Q: How does a binder hold a surface where leucines, an isoleucine and a valine lie among charged side chains? It must cover the oily patch without stranding a charge away from water. That is the problem for a nanobody against the putative endonuclease containing a URI domain from Bacteroidota.

The target sequence, possibly one domain of the protein, is: MFRPHYIYILRSQQDGTYYKGYTENYLRRLAEHNNGKSEFTSGKIPWELIYVEELPDIRSALIREKKLKKCKKEYFEWLVLQSSNVLNGNS

The starting nanobody is: QVQLQESGGGLVQAGGSLRLSCAASGTLFFIPLMGWYRQAPGKEREFVATIQSIGLAKYADSVKGRFTISRDNAKNTVYLQMNSLKPEDTAVYYCAVKFVGPGASPGGFDYWGQGTQVTVSS

Co-folded model of the target and the binder:
């Protein structure tokens, strides 16, 4: 059974704060954040999903997540436009 | 610069339907959130609906079950299907977008349309 491995970026609609994470299901995870199920994100609801990237395995996903946590806003402004962004595909 | 062009407003009898469209054009960024707000004469602008790029929608209670927001990401266009219209829905309807990019504000919407009049007669 295939398991997808995603890294994702949220932006707070309150103040533009970025949150970076890993998930196997980004729709469920977004709903969890917006329902106050995560201590660190509950104070800045609602959140919008701005970036989703699929990685081939959990190790590469965790390495990517760690890298994203070190990145600045300018990198994300470029990143969301890239083909790696699942949200940037044709609808 | 992003420009928003609204269309689809007009006069309709109560119980009727209208579909609003708003296309974003110009130098485009990623637009994670698009929405519709409305303002009746003498009242403050109020939230109607928003939709994220993945299709997750949120509605004001006053329009749930009657209005449907949708978007076409390839065209950067948001739609509002308004059914079972009531005289209370009479307002100028504004579209809005929130983008990711240089110059985006930390919160709130970054660009607003000029508005389109919706008038519902009894």
């Amino acid at each position: 059974m295939f398991r997808p491995h995603y890294i994702y970026i949220l932006r707070s609609q309150q103040d533009g704060t970025y949150y970076k994470g890993y998930t196997e299901n980004y729709l469920r995870r977004l709903a969890e954040h917006n329902n106050g199920k995560s201590e660190f994100t509950s104070g800045k609801i609602p959140w919008e999903l701005i970036y989703v990237e699929e990685l081939p395995d959990i190790r590469s996903a965790l390495i990517r997540e760690k890298k994203l946590k070190k990145c600045k806003k300018e990198y994300f402004e470029w990143l969301v436009l890239q083909s790696s962004n699942v949200l940037n595909g044709n609808s | 610069q992003v420009q928003l062009q609204e269309s689809g407003g007009g006069l309709v009898q109560a119980g009727g339907s209208l579909r609003l469209s708003c296309a974003a054009s110009g130098t485009l960024f990623f637009i994670p959130l698009m929405g519709w707000y409305r303002q009746a004469p003498g009242k403050e602008r109020e939230f109607v609906a928003t939709i994220q790029s993945i299709g997750l929608a949120k509605y004001a209670d006053s329009v749930k079950g009657r209005f449907t927001i949708s978007r076409d990401n390839a065209k950067n266009t948001v739609y509002l299907q308004m059914n079972s219209l009531k005289p209370e829905d009479t307002a100028v309807y504004y579209c809005a977008v929130k983008f990711v990019g240089p110059g985006a504000s930390p919160g709130g919407f970054d660009y607003w349309g000029q508005g389109t009049q919706v008038t519902v007669s009894s």

A: Every structure and binding outcome here is a prediction, and nothing is measured. Numbering runs sequentially along each chain, not by an antibody scheme.

At the start, the binder's Phe30, Pro32, Ile54 and Val100 cover the target's nonpolar Leu27, Leu49, Ile50, Val80 and Leu87. Binder Gln52 hydrogen-bonds to the backbone of target Trp47 and Leu49, while the CDR3 backbone bonds to target Arg11 and Gly16. This design is the first baseline, and any mutant that improves on the baseline replaces it.

Q: What does Ser53 to Ile do in the binder's CDR2?

A: It is predicted to be advantageous, and Ile53 enters the baseline. Serine only grazes target Leu49 and Leu87, whereas isoleucine rests against Leu87. A branched hydrocarbon probably shields that helical leucine better than a small hydroxyl can.

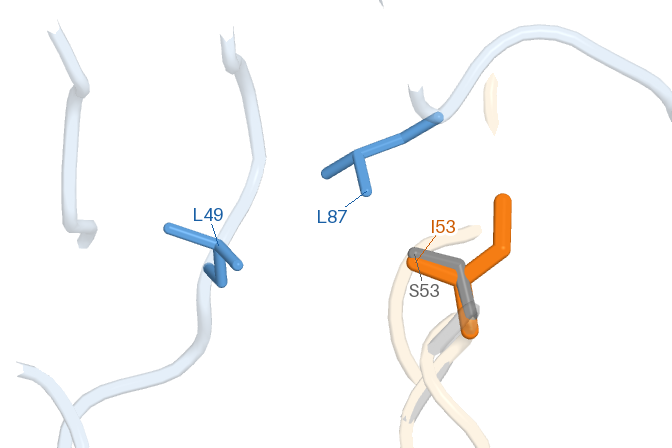
Ser53 to Ile, with the old side chain gray, the new one orange, and target Leu49 and Leu87 blue. Dashes in these pictures mark polar contacts in a single prediction; the description keeps to bonds found in a majority of the models.

Q: And Pro32 to His, in CDR1?

A: That substitution is predicted to be severely damaging. Proline sits against Glu48 and Ile50 on a target strand, but with histidine the binder has no reliable placement. The larger ring may not fit, or the loop may miss proline's rigidity.

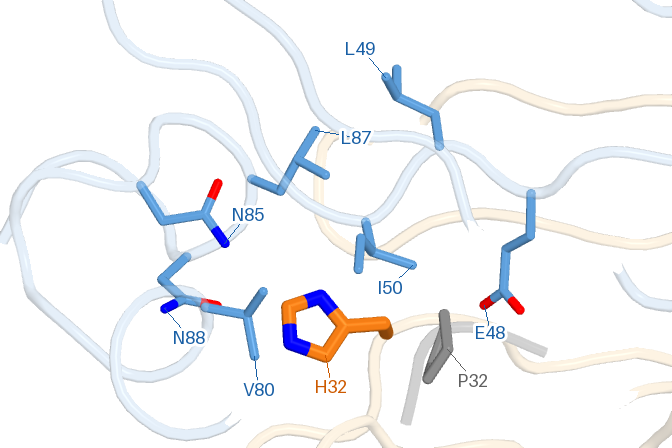
Pro32 to His, with target residues including Glu48, Leu49 and Ile50.

Q: What about Val100 to Ile, in CDR3?

A: The extra carbon is predicted to be damaging. Valine contacts target Ile50, Glu77 and Val80; isoleucine keeps the first two and trades Val80 for Arg11. Elsewhere, binder Ser105 gains a backbone hydrogen bond to Arg11, but binder Phe30 loses target Leu87. The added bulk seems to disturb the fit over the nonpolar patch.

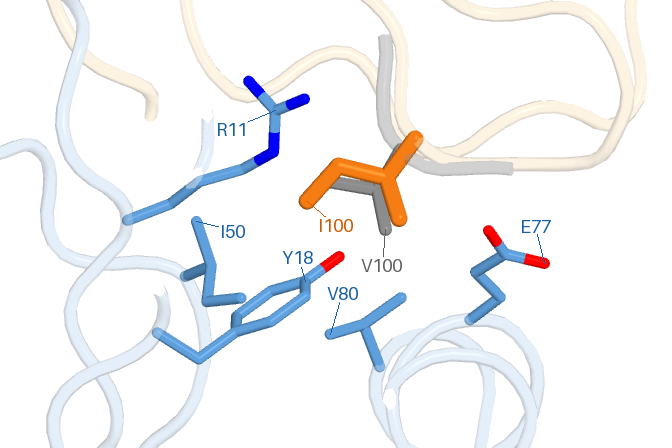
Val100 to Ile, shown with target Arg11, Ile50, Glu77 and Val80.

Q: How does Pro106 to Tyr fare, further along CDR3?

A: This mutant is predicted to be damaging. Both residues lie against Asp15 in a target loop, but tyrosine merely touches target Gly16, where proline makes a backbone-to-backbone hydrogen bond. Binder Lys98 is no longer near the like charge of target Arg11, which apparently does not compensate. Proline may hold the backbone in shape for that bond.

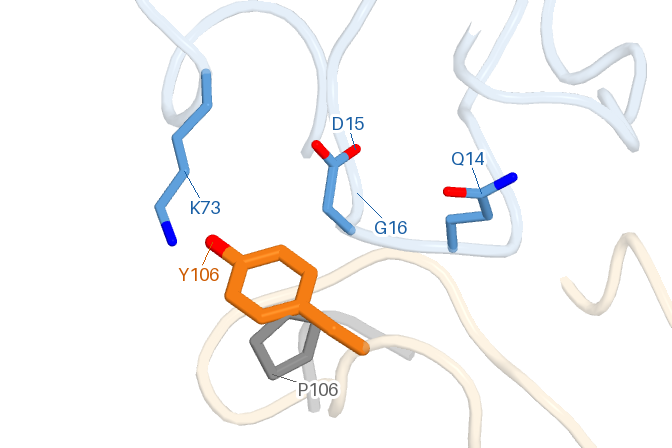
Pro106 to Tyr, with target Gln14, Asp15, Gly16 and Lys73.

Q: What happens with Phe30 to Ser, in CDR1?

A: Serine is predicted to be highly damaging. The phenyl ring spans target Ile50, Val80 and Leu87, and without it no trustworthy binding arrangement emerges. A short polar side chain presumably cannot cover this meeting of strand and helices.

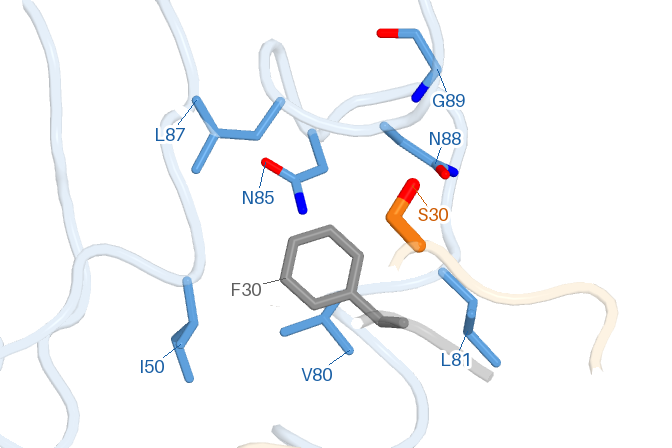
Phe30 to Ser, laid onto the earlier design's pose, with target residues including Ile50, Val80 and Leu87.

Q: And Pro32 to Asn?

A: It is predicted to be damaging, though less so than histidine. Asparagine keeps the contact with target Ile50 and hydrogen-bonds to Glu48. Binder Leu33 also settles against Glu48 and the Ser105 backbone bonds to target Arg11, while binder Ile54 loses target Leu27. New hydrogen bonds need not be a net gain, since they replace bonds to water. Both substitutions here suggest that proline's compact, rigid ring suits the site.

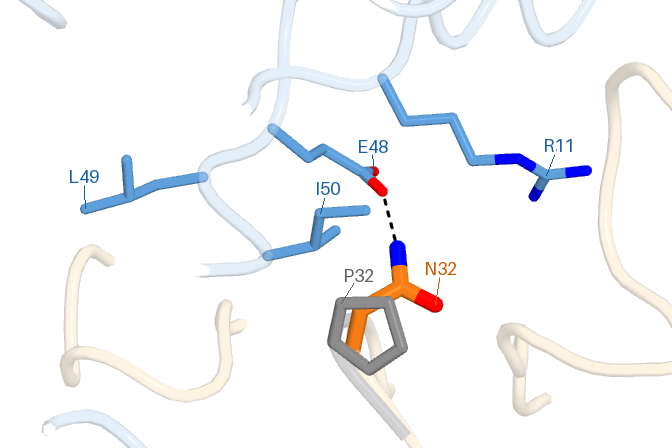
Pro32 to Asn, with target Arg11, Glu48, Leu49 and Ile50.

Q: What does Phe99 to Arg do in CDR3?

A: Arginine is predicted to be damaging. Either residue hydrogen-bonds through its backbone to target Arg11, so the contacts do not explain the result. Another positive charge in that neighbourhood is one possible cost.

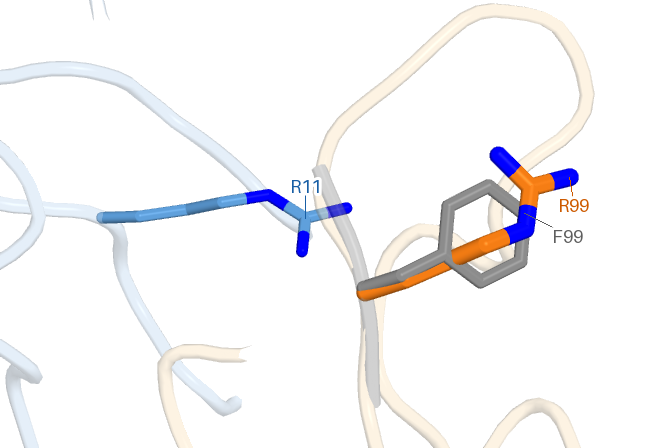
Phe99 to Arg, shown with target Arg11.

Q: What about Leu33 to Ile, in CDR1?

A: Though it only moves a branch, it is predicted to be severely damaging. Leucine just brushes target Gln13 and Glu48, yet the mutant finds no dependable position on the target. Such faint contacts cannot account for this; branching nearer the backbone might alter the loop.

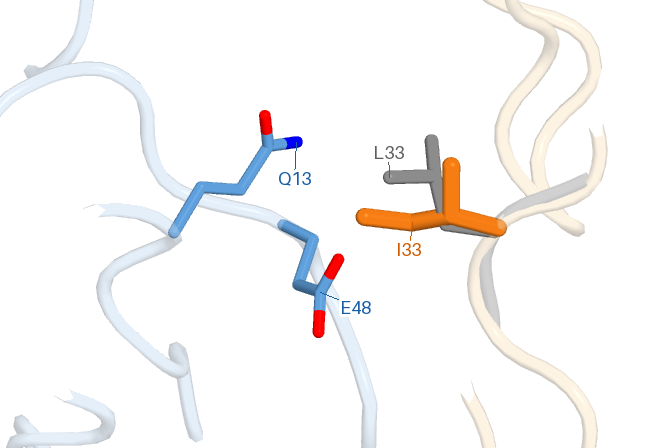
Leu33 to Ile, laid onto the earlier design's pose, with target Gln13 and Glu48.

Q: And Ile54 to Trp, in CDR2?

A: Tryptophan is predicted to be very damaging. Isoleucine nestles among target Leu27, Leu49 and Leu87, whereas the mutant's placement is uncertain. Both side chains are hydrophobic, so the likely trouble is the size and flat shape of the indole.

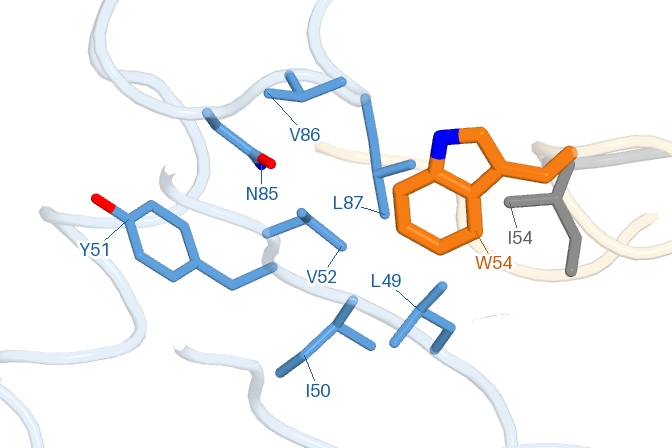
Ile54 to Trp, laid onto the earlier design's pose, with target residues including Leu49 and Leu87.

Q: How does Phe30 to Asn compare with the baseline?

A: Like serine, asparagine is predicted to be severely damaging. The ring that covers target Ile50, Val80 and Leu87 is gone, and again no convincing complex forms. Two polar replacements now point to a need for nonpolar bulk here.

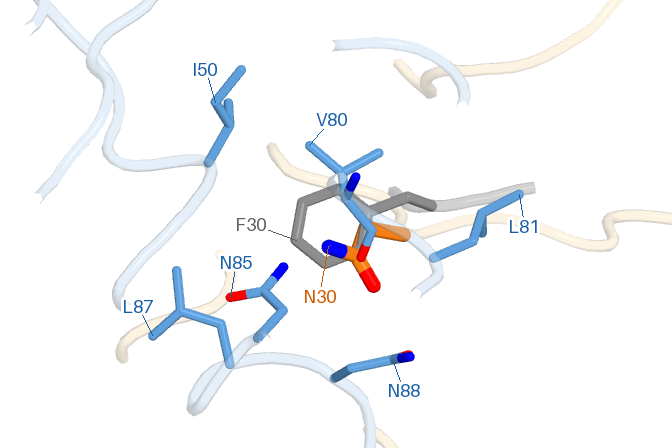
Phe30 to Asn, laid onto the earlier design's pose, with target residues including Ile50, Val80 and Leu87.

Q: What follows from Phe99 to Tyr?

A: The added hydroxyl is predicted to be highly damaging. The binder adopts a different pose, in which residue 99 loses its backbone bond to target Arg11 and has no lasting contact with the target. Taken with the arginine mutant, this suggests that phenylalanine helps organize CDR3, although the contacts do not show how.

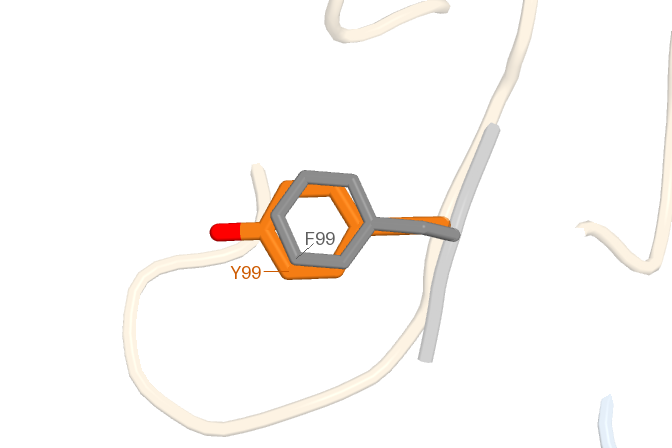
Phe99 to Tyr, with the old binder laid onto the new pose and no target residue close enough to draw.

Q: And Leu33 to Arg?

A: This substitution is predicted to be advantageous, so the baseline now carries Arg33 alongside Ile53. Where leucine hardly reaches target Gln13 and Glu48, arginine lies against both and forms a salt bridge with Glu48. It also approaches the like charge of target Arg11.

The hydrogen bonds shift too. The backbones of binder Ser105 and Pro106 now bond to Arg11 in place of Phe99, and binder Gln52 loses its bonds to the backbone of target Trp47 and Leu49. The salt bridge and new bonds plausibly outweigh these losses and the repulsion.

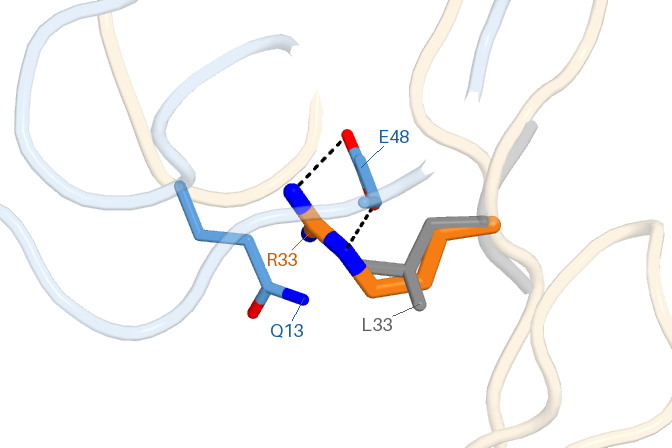
Leu33 to Arg, shown with target Gln13 and Glu48.

Q: What does Gly101 to Arg do in CDR3?

A: Here arginine is predicted to be severely damaging. Like glycine, it only skims target Glu77, and no salt bridge forms. Binder Gly107 gains a backbone bond to target Gln13, and binder Arg33 is no longer close to target Arg11. However, binder Pro32 loses target Ile50, and Pro106 loses its bond to target Gly16. These scattered changes suggest that the loop needs glycine's small size or flexibility.

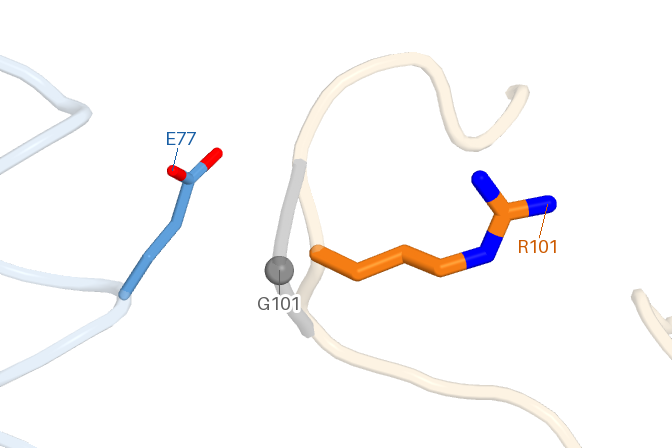
Gly101 to Arg, shown with target Glu77.

Q: What about the charge reversal Lys58 to Asp, in CDR2?

A: It is predicted to be tolerated, leaving things essentially unchanged, and the baseline keeps lysine. Lys58 has only a glancing contact with target Pro46, and aspartate has no consistent one. The position probably lies too far out for its charge to matter.

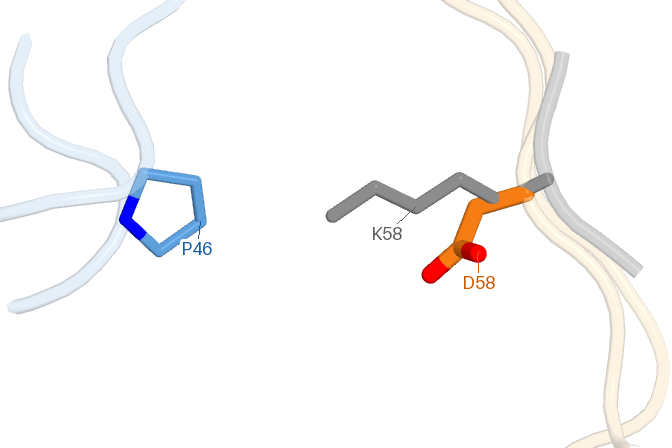
Lys58 to Asp, shown with target Pro46.

Q: How does Phe30 to Asn fare with Arg33 present?

A: Once more it is predicted to be severely damaging. This time asparagine is placed against target Val80, but it misses Ile50 and Leu87, which phenylalanine also covers. Arg33 apparently cannot make up for that lost coverage.

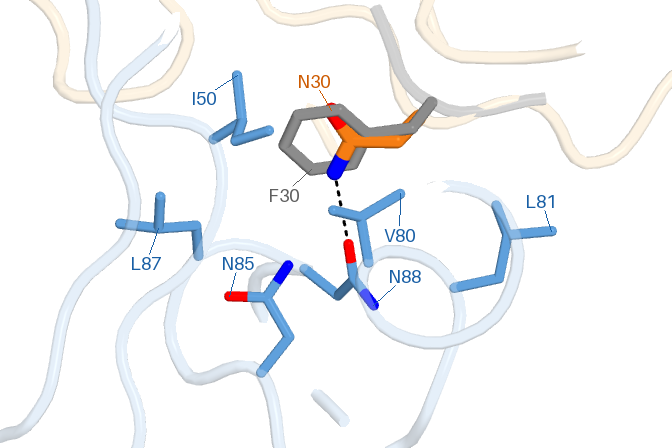
Phe30 to Asn, with target residues including Ile50, Val80 and Leu87.

Q: And Ile53 to Ser, restoring the starting residue?

A: The reversal is predicted to be damaging, so Ile53 stays. Isoleucine's packing against target Leu87 gives way to marginal contacts with Leu49, Leu87 and Ser91. The nonpolar side chain thus appears useful with either leucine or arginine at binder position 33.

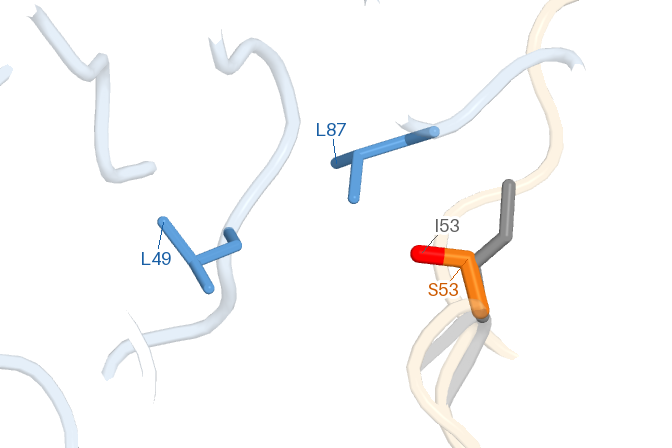
Ile53 to Ser, shown with target Leu49 and Leu87.

Q: Which design comes out best overall?

A: The one combining Ser53 to Ile with Leu33 to Arg. It is predicted to be strongly advantageous relative to the start, and its interface is modelled with confidence.

Its sequence is: QVQLQESGGGLVQAGGSLRLSCAASGTLFFIPRMGWYRQAPGKEREFVATIQIIGLAKYADSVKGRFTISRDNAKNTVYLQMNSLKPEDTAVYYCAVKFVGPGASPGGFDYWGQGTQVTVSS

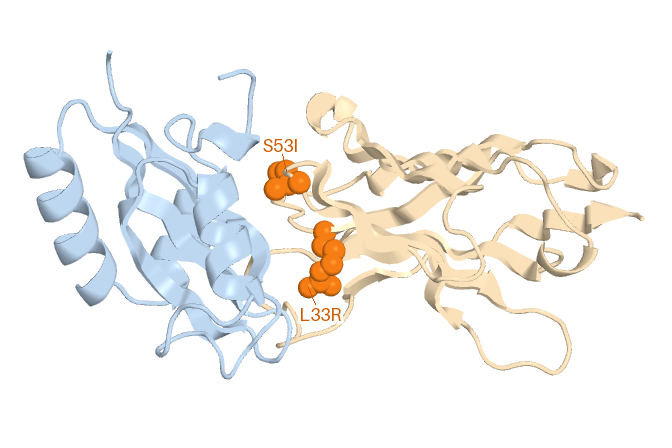
The whole final complex, with the target pale blue, the binder pale orange, and the substituted Arg33 and Ile53 as orange spheres.

Q: What does this target want from a binder?

A: The predictions favor closely fitted nonpolar side chains at the centre: binder Phe30 across target Ile50, Val80 and Leu87, Pro32 on Ile50, Ile53 on Leu87, Ile54 against Leu27 and Leu49, and Val100 on Val80. At the polar edge, they favor a long positive side chain, Arg33, paired with target Glu48. They also favor a CDR3 that keeps Phe99, Gly101 and Pro106, with its backbone bonding to target Arg11 and Gly16.

They disfavor small polar residues at binder positions 30 and 53, extra bulk at 54, 100 and 101, isoleucine at 33, and the tested replacements of Phe99 and either proline. Added charge appears to help where it actually reaches a partner, and simply being near an opposite charge is not enough.